Designing a minibinder against amidophosphoribosyltransferase

The target is amidophosphoribosyltransferase from Methylococcaceae, possibly a single domain of it.

Target sequence: MMQRCPCCNARLGGSAVCPRCQTDLGHVDKAQQFAQYHLSESIRYWQEQSVEHSLKALELSLCLNKTELALGFRDFLIHQHCRSILDLLALKQWLSAKRRLYQVRLLMPHSQKLQQLSGFADYLLATHHQTDR

Starting binder sequence: MSYREKFKETFEKYEKGEISFSDARYDMFDIVLEMIEDEPEMLEPLIEFLEKNYERFERRSKGSGRDSRLFKLLLQLAKLFLERAQ

In silico complex, binder last:
């Protein structure tokens, strides 16, 4: 519960506008509430195996409020997808691995490992295509 | 095996050094997510267990703090959905 202004640390006394710096704290509180809602939805989508909906909801949550939990969930998703992609590559399903990498492209800027897997999948496809002659 | 037993087993393997911190972190996170979906009534006992261990790790972790941060993260996850479940 917000009892002090996040901008100037003044006591709010239940006001939605800080009496000291006049910041509209209703918008800050709403952003935090929406961020929490979208994080819950991202987790729910993940549990339903709706990969792209989960990542879009997570991106919205992070845009509204970068919490440690939201960042931790992003790291969890990166880990799970790296494992899944490695499993596909081990089964020599290189096109399926590329499809998964595309599905999780919103995570790509945040993971050097996903970027490396993308390059490795490209290499395997090129090598396999050359050997099919 | 119940999700509570899976969580304790994973934690014990981590304490024994049988799995890495990274593996334990993500396995425990996954187990909590499964409990949220399948056994939400177990979230209160899980929170009590995590709070006890968080305090223990907070006292033990001098400069690292990663075990403490992990348990704090798991607590935040469980509490997020406890409020929703009610």
């Amino acid at each position: 519960m917000m009892q002090r202004c996040p901008c100037c640390n003044a006591r709010l006394g239940g006001s939605a506008v800080c009496p000291r710096c006049q910041t509209d704290l209703g918008h800050v509180d709403k952003a935090q509430q929406f961020a929490q809602y979208h994080l819950s939805e991202s987790i729910r989508y993940w549990q339903e195996q709706s990969v792209e909906h989960s990542l879009k909801a997570l991106e919205l949550s992070l845009c509204l409020n970068k919490t440690e939990l939201a960042l931790g969930f992003r790291d969890f998703l990166i880990h799970q997808h790296c494992r899944s992609i490695l499993d596909l590559l081990a089964l020599k399903q290189w096109l399926s691995a590329k499809r998964r990498l595309y599905q999780v492209r919103l995570l790509m800027p945040h993971s050097q490992k996903l970027q490396q897997l993308s390059g490795f999948a490209d290499y395997l496809l090129a090598t396999h295509h050359q050997t099919d002659r | 095996m119940s999700y509570r037993e899976k969580f304790k087993e994973t934690f014990e393997k981590y304490e024994k050094g049988e799995i890495s911190f990274s593996d334990a972190r993500y396995d425990m996170f996954d187990i909590v997510l499964e409990m949220i979906e399948d056994e939400p009534e177990m979230l209160e006992p899980l929170i009590e267990f995590l709070e006890k261990n968080y305090e223990r790790f907070e006292r033990r972790s001098k400069g690292s703090g990663r075990d403490s941060r992990l348990f704090k993260l798991l607590l935040q996850l469980a509490k997020l959905f406890l409020e929703r479940a009610q």

Every structure and binding effect described here is predicted by computation, not measured.

Problem: With the starting binder as the parent, what does Y26→H + L33→F + L75→A do?

Solution: The predicted effect is strongly negative. On binder helix 2, H26 adds hydrogen bonds to target D75 and H79, while F33 trades a backbone hydrogen bond to target Q47 for packing against I43, W46, F73 and F76. Binder position 75 has no lasting target contact. These apparent gains do not explain the result.

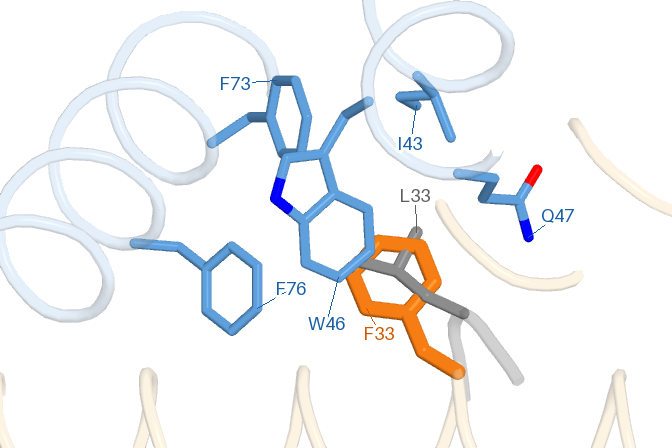
L33→F beside target I43, W46, Q47, F73 and F76, with the old side chain gray, the new one orange and target residues blue. Dashes in these pictures mark polar contacts in a single prediction; the description keeps to bonds found in a majority of the models.

Problem: What follows from L73→E + L80→V + F81→Y on binder helix 4?

Solution: A much weaker binder is expected, and it cannot be placed reliably. In the parent, L73 rests on target L69, L80 on target Q36 and L39, and F81 on target S40 and I43. Adding charge and polarity while shortening a side chain probably spoils this greasy face.

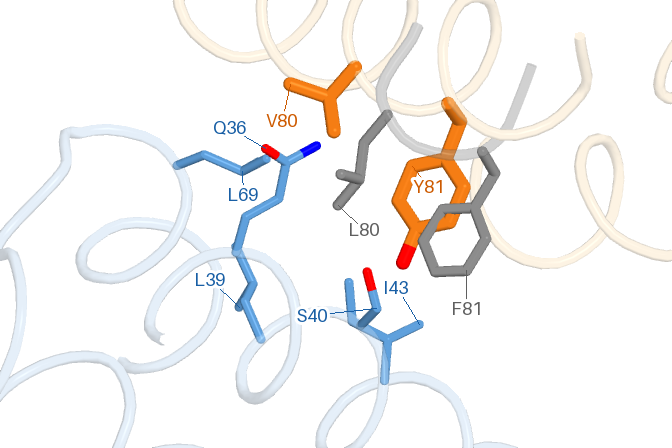
L80→V and F81→Y with target Q36, L39, S40, I43 and L69.

Problem: How does Y26→Q + L33→V + K72→V fare?

Solution: It is expected to hurt badly. Binder Q26 only grazes target D75, F76 and H79, where tyrosine packed. V33 reaches target W46 and F76 but lacks the bond to Q47, and V72 loses a faint contact with target E68. The binder shifts, perhaps because helix 2 fits less snugly.

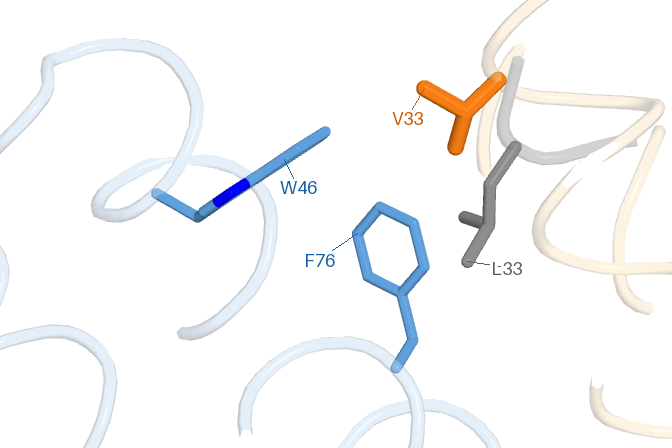
L33→V with target W46 and F76, the old binder overlaid on the new pose.

Problem: What is the effect of D30→Q + L33→F + K79→E?

Solution: This variant is predicted to stabilize the complex and becomes the parent. Binder Q30 hydrogen-bonds to target Q80, where aspartate lay against F76. F33 nestles among target I43, W46, F73 and F76, a largely aromatic patch that plausibly suits a ring. Binder E79 makes no lasting contact. L33→F also appeared in the first variant, so its partners evidently matter.

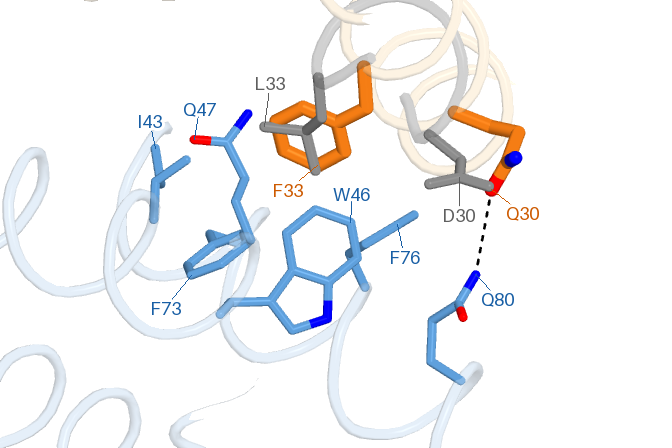
L33→F and D30→Q with target I43, W46, Q47, F73, F76 and Q80.

Problem: What happens with F29→Y + L73→Y + F81→H?

Solution: The mutations are predicted to be very damaging, leaving the binding position uncertain. The parent's F29 sits against target L69, G72, F73 and F76, where a hydroxyl may find no room. Binder positions 73 and 81 also exchange nonpolar side chains for more polar rings.

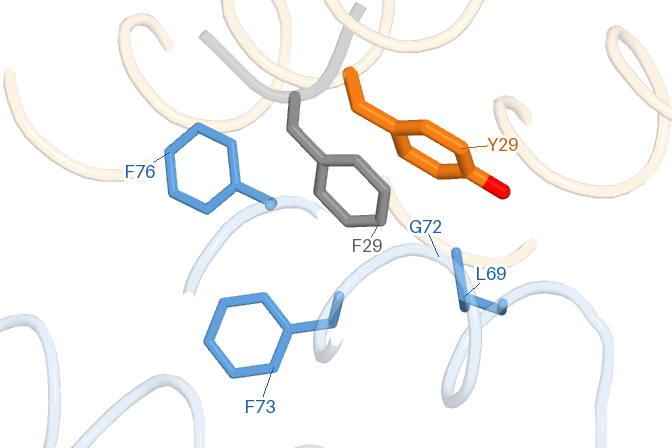
F29→Y with target L69, G72, F73 and F76, the variant overlaid on the earlier pose.

Problem: How does binder helix 4 respond to L77→H + L80→I + R84→L?

Solution: The predicted effect is sharply negative. H77 still meets target L69, but I80 keeps Q36 while losing L39 and S40, and L84 moves from target S40 and R44 to I43. The binder shifts, and its R25 loses a salt bridge to target D75.

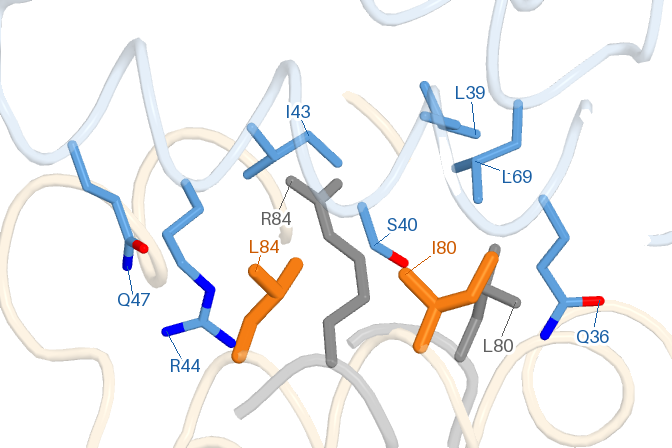
R84→L and L80→I with target Q36, L39, S40, I43, R44 and L69, the old binder overlaid on the new pose.

Problem: What does R69→A + E83→M + R84→L do on the same helix?

Solution: It is expected to hurt greatly. Binder A69 cannot keep the salt bridge to target E68, and M83 drops a hydrogen bond to target Q36. L84 lies along target S40, I43 and R44, which apparently does not compensate. Helix 2 also loses hydrogen bonds to target D75 and Q80.

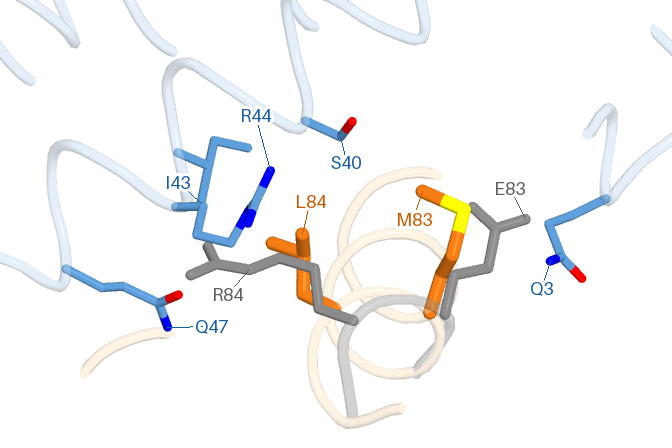
R84→L and E83→M with target Q3, S40, I43, R44 and Q47, the old binder overlaid on the new pose.

Problem: What comes of F21→V + R69→F + E83→V?

Solution: The variant is predicted to destabilize the complex severely. Binder V21 loses a light touch on target E68, and F69 lies against that acid without balancing its charge. V83 meets target Q3 instead of bonding to Q36, and the binder shifts.

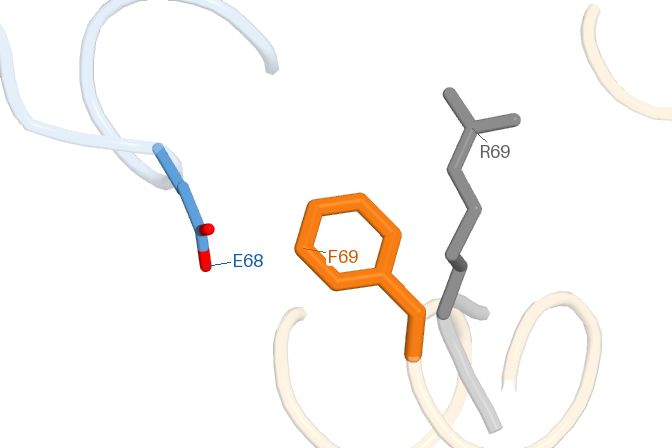
R69→F with target E68, the old binder overlaid on the new pose.

Problem: How does Y26→A + F57→Y + E83→M compare with the parent?

Solution: It is expected to be a stronger binder and becomes the parent. Binder A26 still touches target F76 and H79, though tyrosine's hydrogen bonds to Q80 and R83 disappear. Binder D23 now bonds to target H79 and binder Q30 settles against F76, perhaps using the freed space. Y57, on helix 3, has no lasting target contact, and M83 only brushes target Q36. No single mutation can be credited.

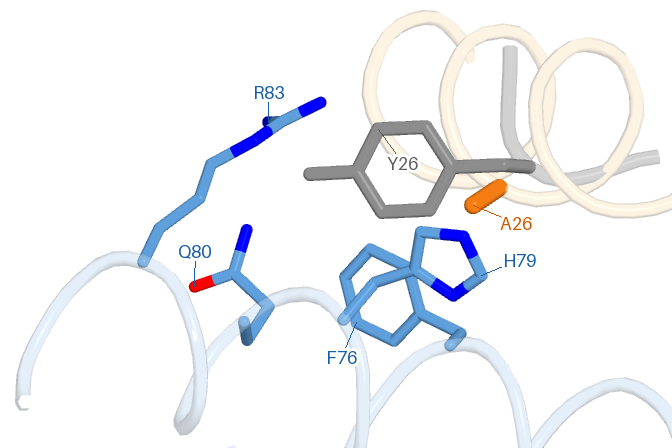
Y26→A with target F76, H79, Q80 and R83.

Problem: What is the result of S22→K + D23→Q + L73→D?

Solution: The predicted effect is heavily negative. Binder K22 loses serine's hydrogen bond to target D75, while Q23 keeps the bond to H79. D73 replaces packing against target E68 and L69 with a likely repulsive charge beside E68, and binder R25 takes over that salt bridge from R69.

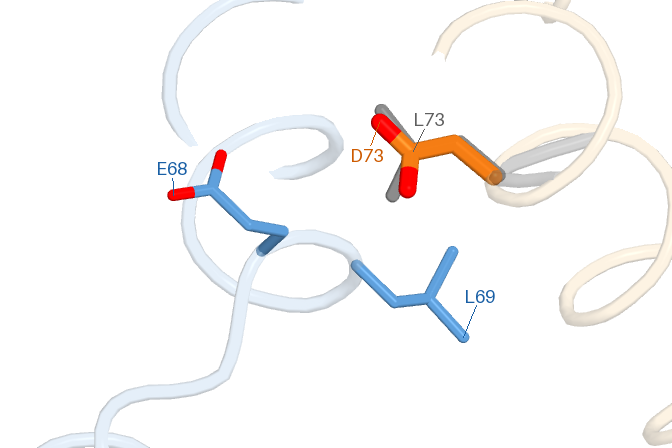
L73→D with target E68 and L69, the old binder overlaid on the new pose.

Problem: What about D27→A + R69→I + L73→I?

Solution: This set is predicted to be highly damaging. Binder A27 loses a slight contact with target R83, and I69 touches target E68 without a salt bridge, though binder R25 forms one. I73 keeps leucine's partners, yet binder L80 leaves target Q36 and L39, suggesting that helix 4 sits less well.

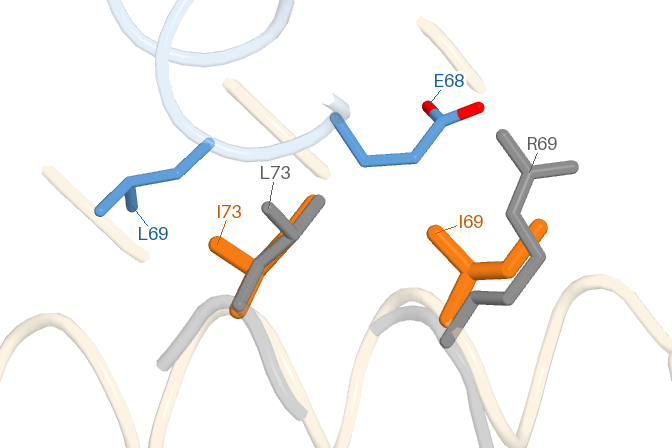
L73→I and R69→I with target E68 and L69, the old binder overlaid on the new pose.

Problem: How does binder helix 2 respond to R25→S + F29→V + F33→Q?

Solution: A far weaker binder is expected, with no dependable placement. The mutations remove the arginine paired with target D75 and both rings covering target F73 and F76. Smaller or polar replacements probably leave that surface poorly filled.

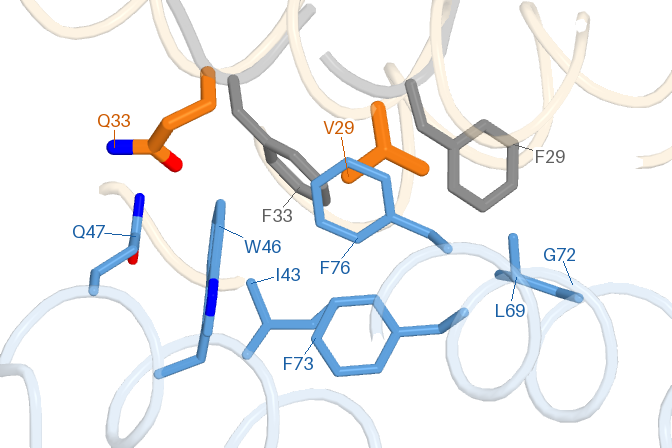
F29→V and F33→Q with target I43, W46, L69, G72, F73 and F76, the variant overlaid on the earlier pose.

Problem: What does A26→G + Q30→H + R84→Q do?

Solution: It is expected to hurt considerably. Binder G26 loses target F76 and H79, and glycine may also loosen the helix. H30 touches both but forfeits the bond to target Q80. The shorter Q84 bonds to target S40 without reaching R44 or Q47.

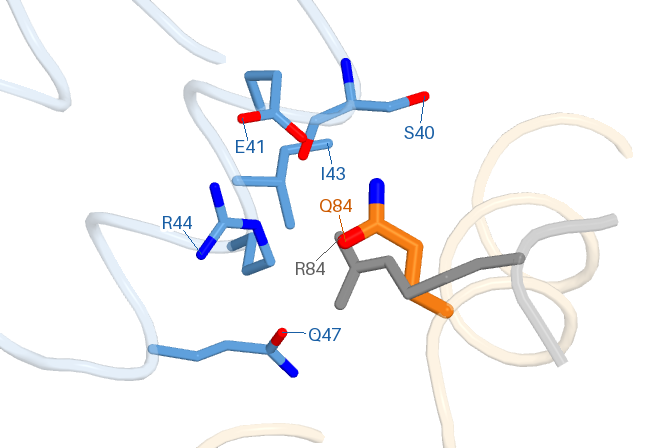
R84→Q with target S40, E41, I43, R44 and Q47.

Problem: What follows from F29→L + F33→K + L73→T?

Solution: Major destabilization is predicted, and the binder's position is unclear. Leucine and threonine offer less bulk around target L69, while lysine brings charge to the site facing target I43, W46, F73 and F76, where burying it is probably costly.

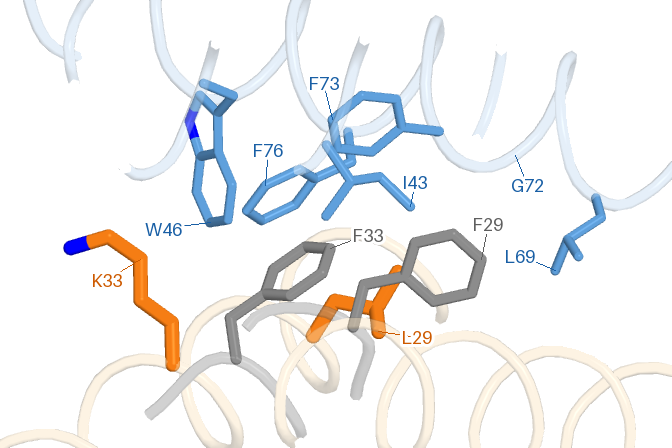
F33→K and F29→L with target I43, W46, L69, G72, F73 and F76.

Problem: How does S22→D + R69→L + R84→F fare?

Solution: The predicted effect is negative, though less so than in the other setbacks so far. Binder D22 loses the hydrogen bond to target D75, and L69 the salt bridge to target E68. F84 trades bonds to target S40 and Q47 for packing against Q36, Y37 and S40. A new bridge from binder K72 to E68 may soften the loss.

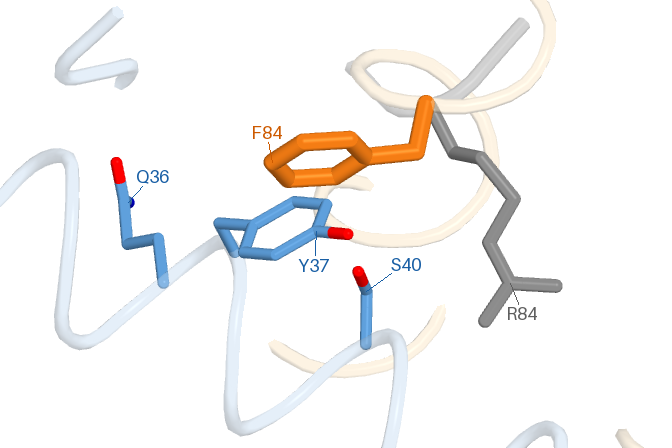
R84→F with target Q36, Y37 and S40, the old binder overlaid on the new pose.

Problem: What happens with R69→A + Q76→V + R84→L?

Solution: The variant is predicted to be very damaging. Binder V76 gains packing against target E68 and L69, but A69 loses its salt bridge and L84 only skims target I43 and Q47. The binder shifts and its L73 leaves the target, so these arginines may help position helix 4.

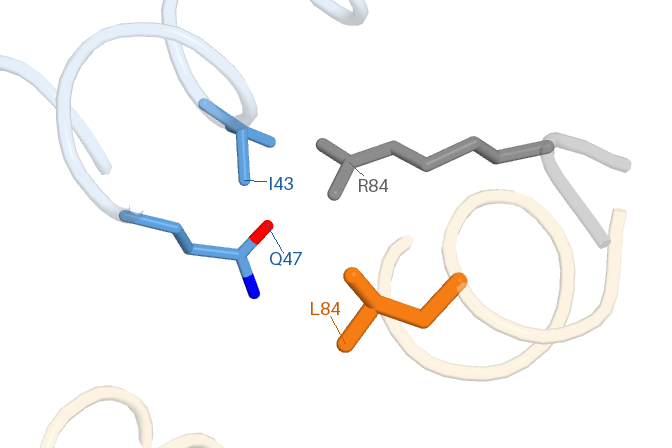
R84→L with target I43 and Q47, the old binder overlaid on the new pose.

Problem: What is the effect of F29→L + L80→V + F81→G?

Solution: It is expected to bind much more weakly. Binder L29 retains target F76 but loses L69, G72 and F73. V80 loses target Q36 and L39, and G81 loses I43 and Q47. Shrinking these side chains likely hollows out the interface.

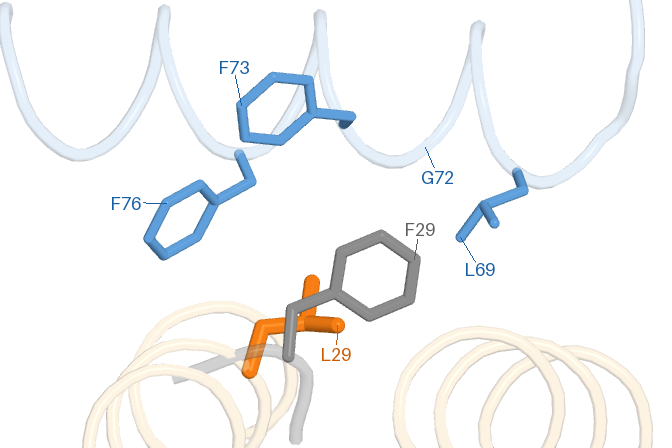
F29→L with target L69, G72, F73 and F76.

Problem: What comes of D27→Q + F29→D + F33→M?

Solution: The predicted effect is strongly negative, with no trustworthy binding arrangement. Binder D27 was marginal, just brushing target R83. Likelier causes are an acid at the nonpolar site by target L69 and F73, and a flexible methionine replacing the ring beside target W46.

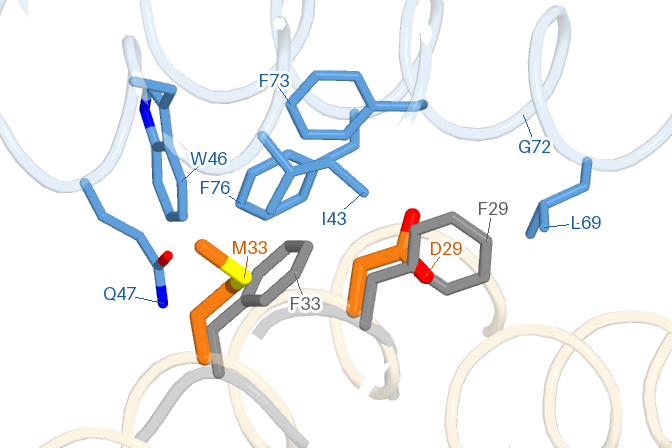
F33→M and F29→D with target I43, W46, L69, G72, F73 and F76, the variant overlaid on the earlier pose.

Problem: How does S22→R + A26→R + M83→W compare with the parent?

Solution: It is predicted to be tolerated, with little net change, so the parent stays. Both new arginines form salt bridges with target D75, and binder W83 spreads over target M1, Y37 and S40. Lost hydrogen bonds, from binder D23 to target H79 and binder R84 to target S40, may offset these gains.

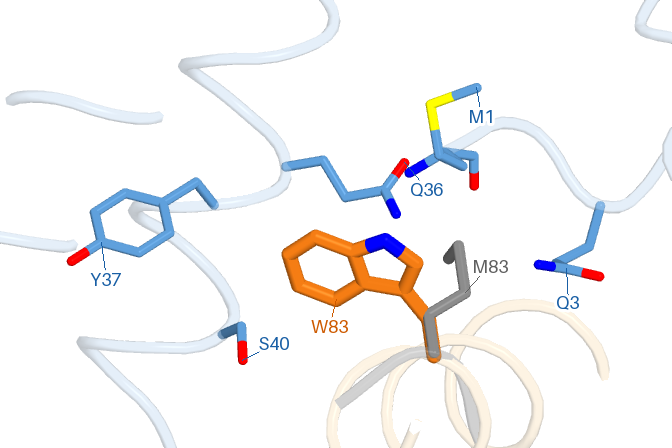
M83→W with target M1, Q3, Q36, Y37 and S40, the old binder overlaid on the new pose.

The best design overall carries D30→Q + L33→F + K79→E and Y26→A + F57→Y + E83→M. It is predicted to bind more strongly than the start, with a confidently modelled interface.

Final binder sequence: MSYREKFKETFEKYEKGEISFSDARADMFQIVFEMIEDEPEMLEPLIEFLEKNYERYERRSKGSGRDSRLFKLLLQLAELFLMRAQ

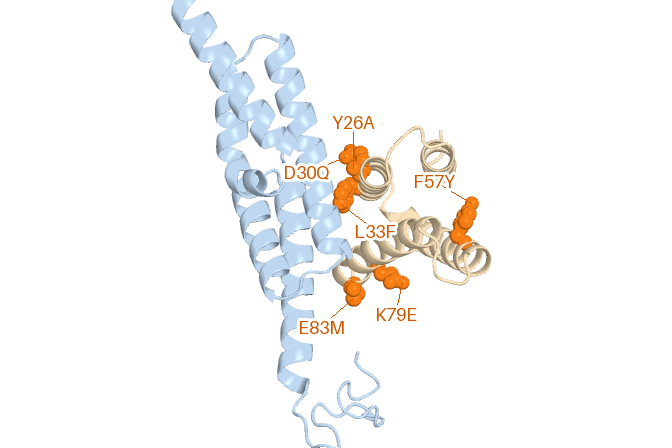
The final complex, with the target pale blue, the binder pale orange and side chains that differ from the start as orange spheres.

Because mutations came in groups, preferences at single positions are inferences. The predictions favor a nonpolar core: binder F29 and F33 over target I43, W46, L69, G72, F73 and F76, with binder L73 on target L69, L80 by target Q36 and L39, and F81 by target I43.

Around it they favor polar partners: binder R25 and S22 for target D75, D23 for target H79, Q30 for target Q80, R69 for target E68, and R84 for target S40 and Q47. Alanine suits binder position 26, though arginine is tolerated in one combination. They disfavor shrinking the core side chains or making them polar, placing an acid beside target E68, and replacing binder R69 or R84 with uncharged residues.